The target was an aspartyl-phosphate phosphatase of the Spo0E family, from Brevibacillus.

Target sequence: MLNGLQILDLLRETENKMLHLHKAIDRVSNEPDFRESVSVLTEVVRDYQMQLDKMKHALRNVEITNQHQQHGNQEHQNTQH

Starting antibody Fv, with each chain numbered sequentially: VH: EVQLVESGGGLVQPGGSLRLSCVASGFDISDSELNWVRQAPGKGLEWLSYIIYERANIYYADSVKGRFTISRDNAKNSMYLQMNSLRAEDTAVYYCVRKALFPFLQGLNDDLYSWGQGTLVTVSS VL: DIVMTQSPLSLPVTPGEPASISCRSSQSLLRKDNNLLDWYLQKPGQSPQLLIYLASLRESGVPDRFSGSGSGTDFTLKISRVEAEDVGVYYCMQSLRGRTFGQGTRLEIK

This is the structural model for those sequences.
């Protein structure tokens, strides 16, 4: 079972792959032979991005909790010195 | 911090042309859908145009199609609106609007949409 | 061409009381499981700001007294207890095909 931090890392990794796909589509977007392909891929990416927007909303609190845990860990690390 | 700053507004005669610029900072616009929205004085909002890729997936409202051209220059982190054959009814504040396409590559509490402050275009004799 | 119709166009409200704004589209805004309907607020002298996206999801920093509901063609924005800072013009917007704002609803304190 993935925890909230592991889910965020997976989503960010997936989104980075989607960014590379977006840049590839952009590079071929002016080619006449690719017009229909660009349209189809754009709709697929759009549907996927709507799901990511919903997940971002659902996971909004996870980043705040991670920041509090990281600050606590930094205090313990500093006291070891 | 994400910021969008419009410029290029001003007074122009009917039939004239004007080019608006929108410069972004705090993010790479290549990850963004970019939009122009206007609001005539005392009136409601009108979504004019958006652009997803540098040369594709461009939308225009019927009110401006054929007269206005949206473009983006990802290398300069900028978007533009070329306005030709201007009419009195084009008088409005023009807003640059960005939608983040990759929400997890930015902070989870960052807004999905960002609006500039607007630039005033006045078309009058 | 998707037409967005808001009602009422003017909404005077007593502070502390609820408010409700209706938005109707000429076509269903449902794409798969998502309603492509957003709500914006423009406070006096400011740029518009997003309140609600995908019909019911609050944008970051938006108070929980704002809620969106509805599906298909009929959508509602509710404010459970209106505060003075809520004054402004509220717009719904569809993003299924192009983008189209409703006419706006001016919320005022009476």
């Amino acid at each position: 079972m993935l925890n909230g931090l592991q889910i965020l890392d997976l989503l960010r990794e997936t989104e980075n792959k989607m960014l590379h796909l977006h840049k590839a589509i952009d590079r071929v977007s002016n080619e006449p032979d690719f017009r229909e392909s660009v349209s189809v891929l754009t709709e697929v990416v759009r549907d996927y991005q709507m799901q990511l927007d919903k997940m971002k909303h659902a996971l909004r609190n996870v980043e705040i909790t991670n920041q509090h845990q990281q600050h606590g860990n930094q205090e313990h690390q500093n006291t070891q010195h | 911090e994400v910021q969008l700053v419009e410029s290029g507004g001003g007074l122009v005669q009917p039939g004239g042309s004007l080019r608006l610029s929108c410069v972004a900072s705090g993010f790479d616009i290549s990850d963004s859908e970019l939009n122009w929205v206007r609001q005539a004085p005392g009136k409601g909002l009108e979504w004019l145009s958006y652009i997803i890729y540098e040369r594709a997936n461009i939308y225009y409202a019927d009110s401006v199609k054929g007269r206005f051209t949206i473009s983006r220059d990802n290398a300069k982190n900028s978007m533009y609106l070329q306005m030709n054959s201007l009419r009195a009814e084009d008088t409005a504040v023009y807003y640059c609007v960005r939608k983040a396409l990759f929400p997890f590559l930015q902070g989870l509490n960052d807004d999905l949409y960002s609006w500039g402050q607007g630039t005033l275009v006045t078309v009058s004799s | 061409d998707i037409v967005m119709t808001q009602s009422p166009l003017s909404l005077p409200v007593t502070p502390g009381e609820p408010a409700s704004i209706s938005c109707r589209s000429s076509q269903s805004l449902l794409r798969k499981d998502n309603n492509l309907l957003d709500w914006y607020l423009q406070k006096p002298g400011q740029s518009p700001q997003l309140l609600i996206y995908l019909a019911s999801l609050r944008e970051s920093g938006v108070p929980d007294r704002f809620s969106g509901s509805g599906s298909g063609t009929d959508f509602t924005l509710k404010i459970s207890r209106v505060e003075a800072e809520d004054v402004g013009v509220y717009y719904c917007m569809q993003s299924l095909r192009g983008r189209t704002f409703g006419q706006g609803t001016r919320l005022e304190i009476k």

All structures and binding effects here are model predictions, and experiments might show otherwise.

The first step gave the binder heavy Gly107Trp and light Leu54Ser, and it was predicted to bind worse. The tryptophan merely kept glycine's backbone hydrogen bond to target Lys56, while the small serine lost leucine's packing against target Lys54. Heavy Phe104 also slipped off target Leu52 and Met55. Lost packing was a plausible cause, and the starting design remained the incumbent.

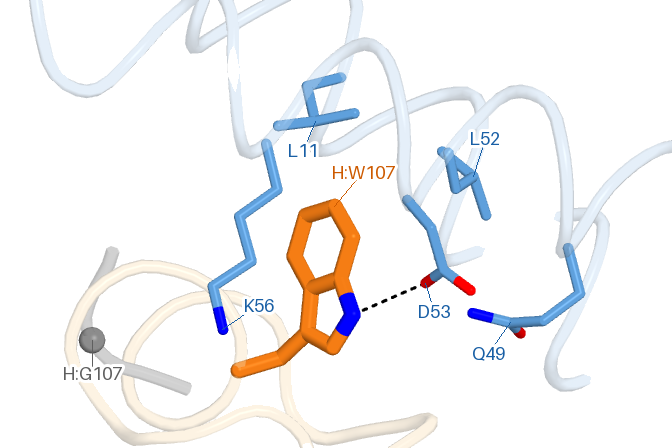
Heavy Gly107Trp near target Leu52, Asp53 and Lys56, with the old binder laid onto the new pose, the old side chain gray, the new one orange and target residues blue. Here and below, any dashes link polar atoms that lie close in one sampled model; the description keeps to bonds found in a majority of the models.

With heavy Asp110Glu and light Leu57Met, modelled binding was about the same. Glutamate kept the backbone hydrogen bond to target Lys56, and methionine lay against target Lys54 and His57 as leucine had. Both swaps preserved the chemistry, and neither was kept.

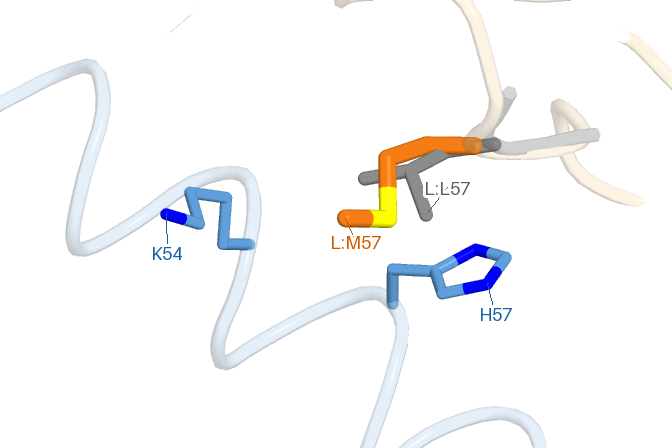
Light Leu57Met beside target Lys54 and His57.

Light Arg31Lys with light Tyr53Phe left predicted binding close to the incumbent's. Lysine gave up arginine's salt bridges to target Glu43 and Asp47, while phenylalanine stayed on target Asp53 and added His57. New salt bridges elsewhere, to target Arg46 and Arg60, may have compensated. The incumbent stayed.

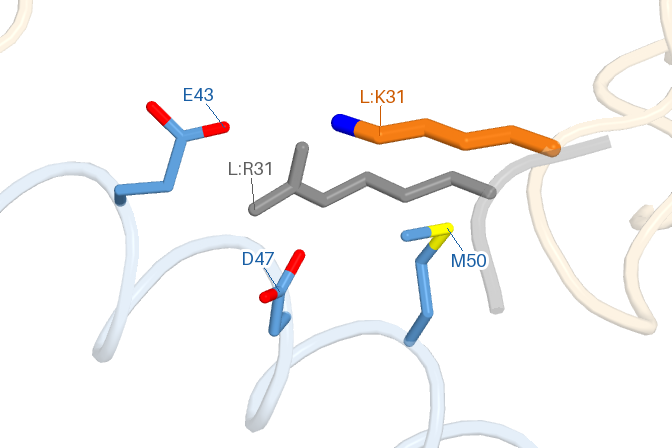
Light Arg31Lys with target Glu43, Asp47 and Met50.

Heavy Ile52Arg with light Lys32Arg was a predicted improvement. In CDR-H2, isoleucine had only grazed target His22. The longer arginine reached target Thr42 and hydrogen-bonded to Gln49, despite the like charge of Arg46 nearby. Light Arg32 kept the salt bridge to target Asp47. The added reach may have helped, though neither mutation was tried alone. This became the incumbent.

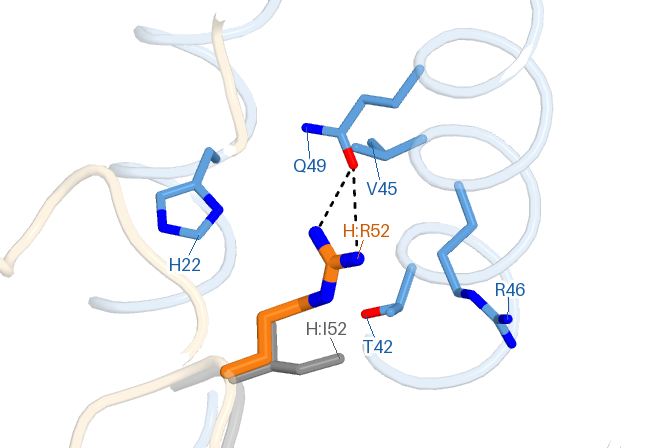
Heavy Ile52Arg among target His22, Thr42, Arg46 and Gln49.

Carrying heavy Phe104Lys and heavy Leu105Arg, the binder was expected to hold about as tightly as the incumbent. At the CDR-H3 tip, lysine retained target Leu8 and Leu11 but lost much of the ring's packing and sat near positive Arg12. Heavy Arg105 still lay on target Glu15 and Leu19. Added packing by heavy Pro103 and Leu108 perhaps offset the losses. The pair was dropped.

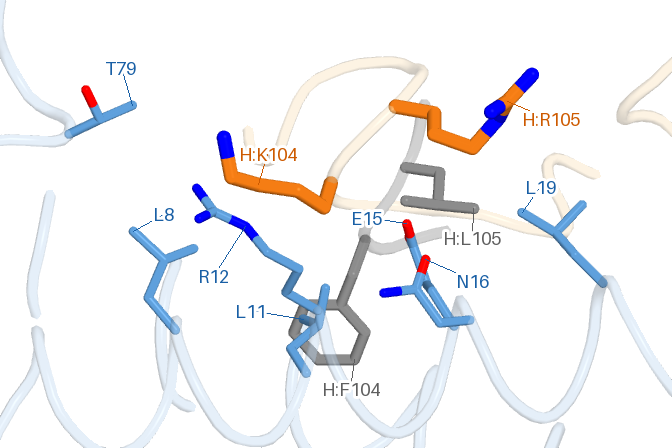
Heavy Phe104Lys and Leu105Arg near target Leu8, Leu11, Arg12, Glu15 and Leu19.

For heavy Phe102His with light Arg32Tyr, the computed result was weaker binding. Phenylalanine had covered target Glu15, Met18, Leu19 and His22, whereas the more polar histidine held only Glu15 and Leu19. Uncharged tyrosine could not maintain the salt bridge to target Asp47. Either loss could have mattered, and the incumbent stood.

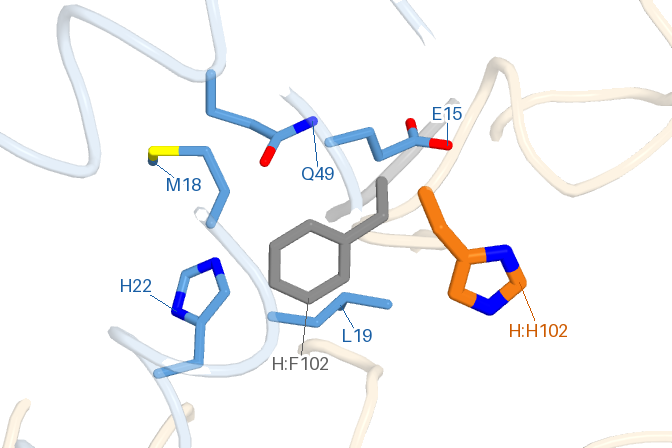
Heavy Phe102His facing target Glu15, Met18, Leu19 and His22.

Given heavy Leu108Glu and heavy Asn109Asp, the binder was predicted to bind much as before. Glutamate abandoned leucine's packing on target Leu8, Lys56 and Arg60, and position 109 remained marginal. Heavy Asp110 gained a salt bridge to target Arg60, possibly balancing the loss. Neither mutation was carried forward.

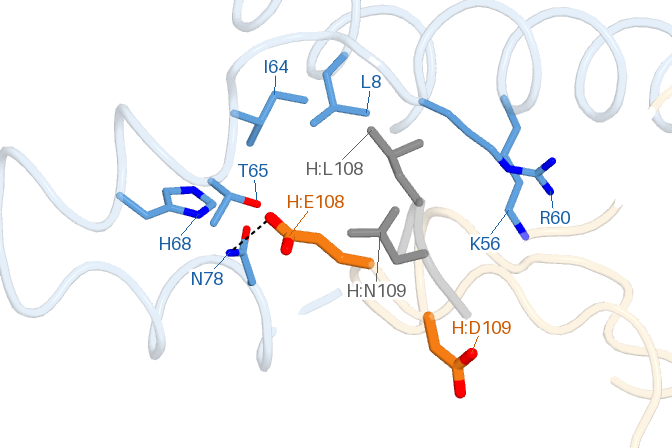
Heavy Leu108Glu and Asn109Asp near target Leu8, Lys56 and Arg60.

With heavy Phe104Lys and light Asn34Trp, modelled binding was far worse. This time the lysine barely reached target Glu15 and left the hydrophobic patch around Leu8 and Leu11. Tryptophan traded asparagine's hydrogen bond to target Lys54 for packing on Met50, Gln51 and Lys54. Since the same lysine had been tolerated earlier, the damage seemed to depend on its partner mutation. The incumbent was retained.

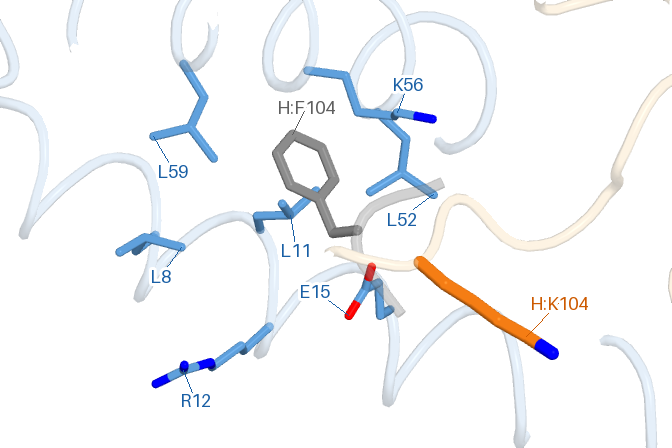
Heavy Phe104Lys with target Leu8, Leu11, Glu15 and Leu52.

Heavy Phe102Val with heavy Leu108Trp gave predicted binding level with the incumbent's. Valine lost target His22 but, unlike histidine, kept Met18, suggesting that a smaller hydrophobe could serve. Tryptophan kept target Leu8 and exchanged Lys56 and Arg60 for Leu59. The pose shifted, with heavy Leu101 picking up target His22. The pair was set aside.

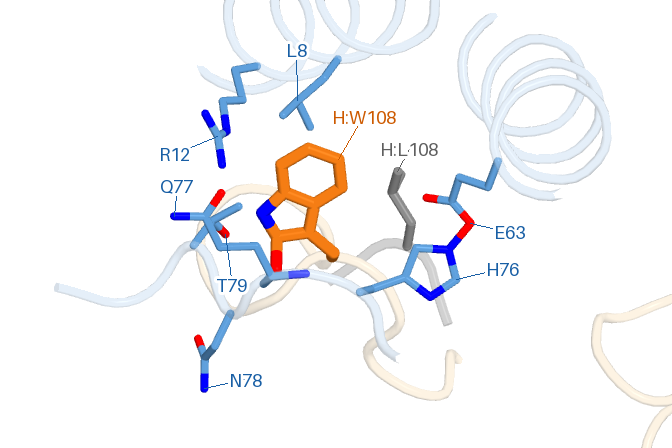
Heavy Leu108Trp near target Leu8, Arg12 and Glu63, with the old binder laid onto the new pose.

The combination of heavy Leu101Val, heavy Leu108Phe, light Arg31Glu and light Leu57Ile was a large predicted setback. Valine lost the backbone hydrogen bond to target Gln49. Light Glu31 paired with target Arg46 but gave up Glu43 and Asp47, acids that would tend to repel it. Phenylalanine added target Leu59, and isoleucine kept leucine's contacts. The charge reversal and lost hydrogen bond were plausible culprits, though neither was isolated. All were discarded.

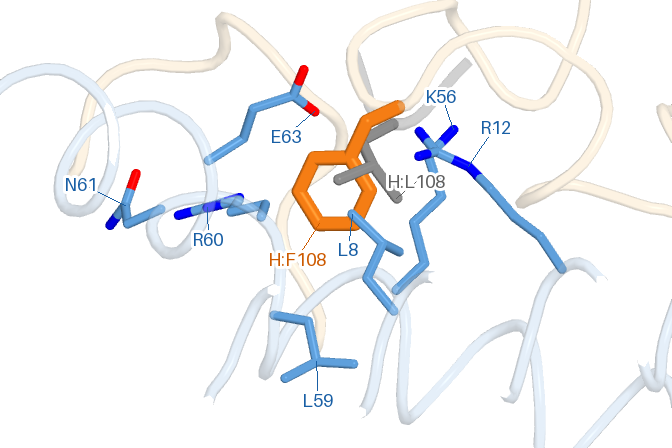
Heavy Leu108Phe among target Leu8, Lys56, Leu59 and Arg60.

With heavy Ala100Leu, heavy Phe104Leu, light Arg32Lys and light Tyr53His, the binder was expected to hold more tightly. Heavy Leu100, like alanine, made no lasting contact. Heavy Leu104 covered less than the ring had but kept target Leu11, Leu52 and the backbone hydrogen bonds to Arg12 and Glu15. The restored lysine still paired with target Asp47. In the framework, light His53 hydrogen-bonded to target Asp53, whose backbone tyrosine had bonded. The contacts did not clearly explain the gain, but this became the incumbent.

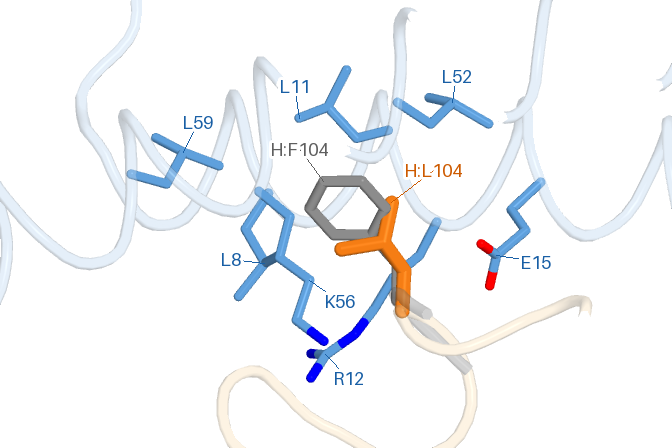
Heavy Phe104Leu among target Leu11, Arg12, Glu15, Leu52 and Lys56.

For heavy Arg52Ile with heavy Glu54Gly, computed binding was essentially unaltered. Isoleucine gave up target Thr42 and Gln49, and glycine lost the backbone hydrogen bond to target Asp26. The pose shifted, and heavy Arg55 and Ala56 bonded to that aspartate through the backbone instead. Heavy Arg52 thus looked dispensable in this setting, but it stayed, along with the rest of the incumbent.

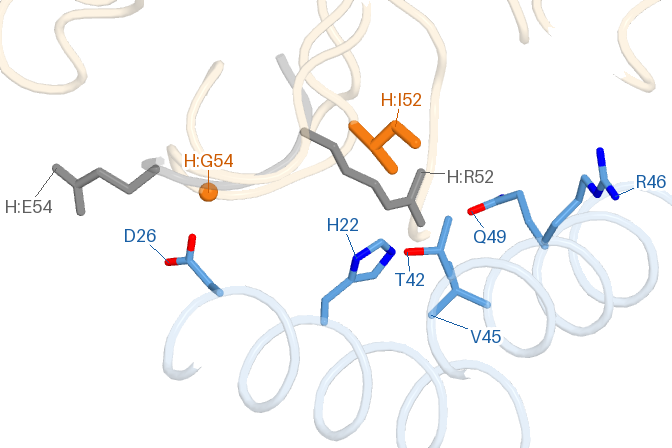
Heavy Arg52Ile and Glu54Gly near target His22, Asp26, Thr42 and Gln49.

Given heavy Leu105Lys alone, the binder was predicted to bind better. Lysine kept the backbone hydrogen bond to target Glu15 but shed leucine's packing on Glu15, Asn16 and Leu19. Its charge may have suited the nearby glutamate, although no salt bridge appeared. The benefit could also have been indirect: heavy Lys99 regained its salt bridge to target Asp53, heavy Leu101 settled back on Gln49, and heavy Asn57 bonded to Thr42 as heavy Arg52 let go. This became the incumbent.

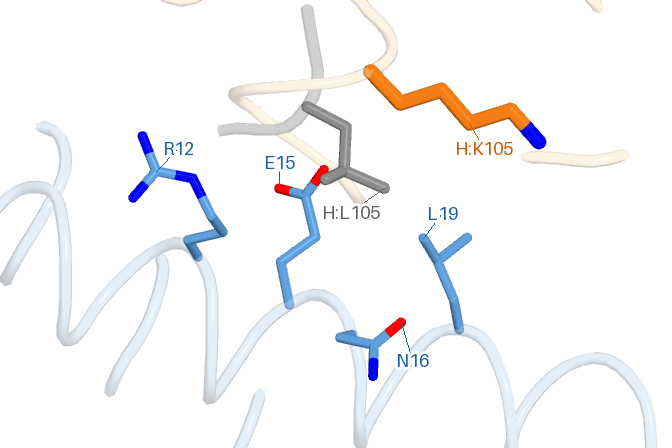
Heavy Leu105Lys beside target Arg12, Glu15, Asn16 and Leu19.

With heavy Leu104Val and light Leu96Tyr, modelled binding stayed about the same. Valine matched leucine's contacts with target Leu11, Arg12 and Glu15. In CDR-L3, tyrosine kept the backbone hydrogen bond to target Arg46, and its ring added no contact. Side-chain size seemed to matter little in these swaps, and neither was kept.

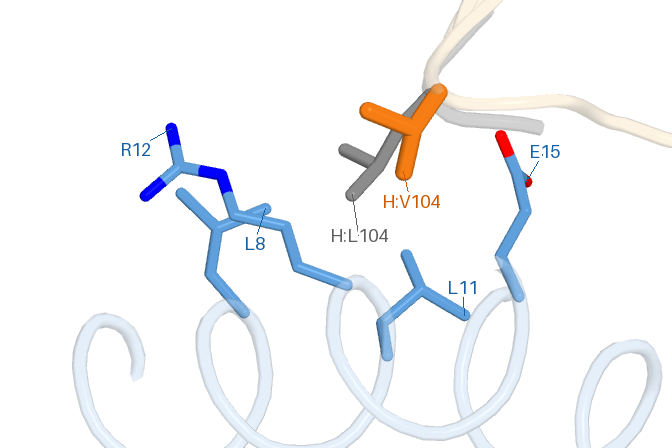
Heavy Leu104Val near target Leu11, Arg12 and Glu15.

Heavy Tyr53Met with light Ser60Phe gave stronger predicted binding than the incumbent. Flexible methionine kept target His22 and Ile25 and exchanged Asp26 for hydrophobic Val45, while heavy Arg55 and Ala56 made backbone hydrogen bonds to Asp26. In CDR-L2, phenylalanine lost serine's hydrogen bond to target Arg60 but packed on both Arg60 and Ile64. Better hydrophobic contact at either site could have explained the gain, and both mutations were kept.

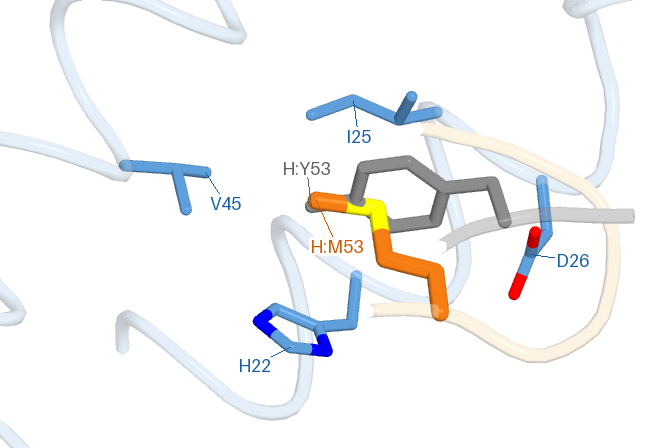
Heavy Tyr53Met among target His22, Ile25, Asp26 and Val45.

That design was the best overall, with a confidently modelled interface and far better predicted binding than the start. It carried heavy Ile52Arg, Tyr53Met, Ala100Leu, Phe104Leu and Leu105Lys, plus light Tyr53His and Ser60Phe.

Final sequence: VH: EVQLVESGGGLVQPGGSLRLSCVASGFDISDSELNWVRQAPGKGLEWLSYIRMERANIYYADSVKGRFTISRDNAKNSMYLQMNSLRAEDTAVYYCVRKLLFPLKQGLNDDLYSWGQGTLVTVSS VL: DIVMTQSPLSLPVTPGEPASISCRSSQSLLRKDNNLLDWYLQKPGQSPQLLIHLASLREFGVPDRFSGSGSGTDFTLKISRVEAEDVGVYYCMQSLRGRTFGQGTRLEIK

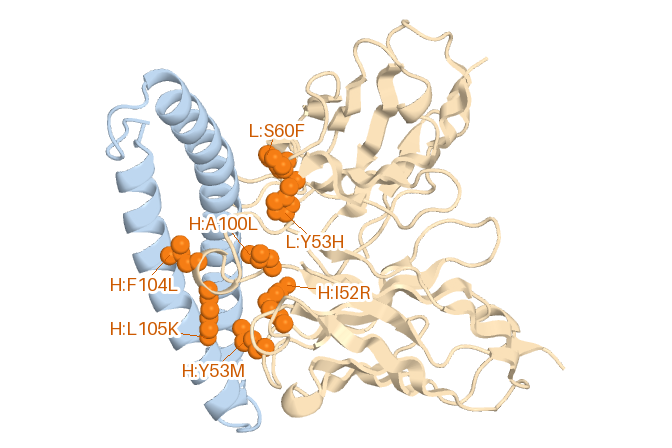
The final complex, with the target pale blue, the binder pale orange and side chains that differ from the start as orange spheres.

The predictions favored a binder that laid CDR-H3 along the target's helices, with a hydrophobe at heavy 102 against Met18 and Leu19, and another at heavy 104 against Leu11. Neither had to be aromatic. They favored lysine over leucine at heavy 105, and backbone hydrogen bonds to target Glu15, Asp26, Gln49 and Lys56. Heavy Met53 against target Ile25 and Val45, together with light Phe60 against Arg60 and Ile64, extended the packing, while heavy 108 tolerated varied side chains.

The favored designs also met the target's acids with positive or polar partners: light 31 and 32 at Glu43 and Asp47, and heavy Lys99 and light His53 at Asp53. Light Asn34 and Leu54 held target Lys54. The changes to avoid, with the caveat that each came in a combination, were an acid at light 31, loss of the charge at light 32, tryptophan at light 34 or heavy 107, serine at light 54, valine at heavy 101 and histidine at heavy 102.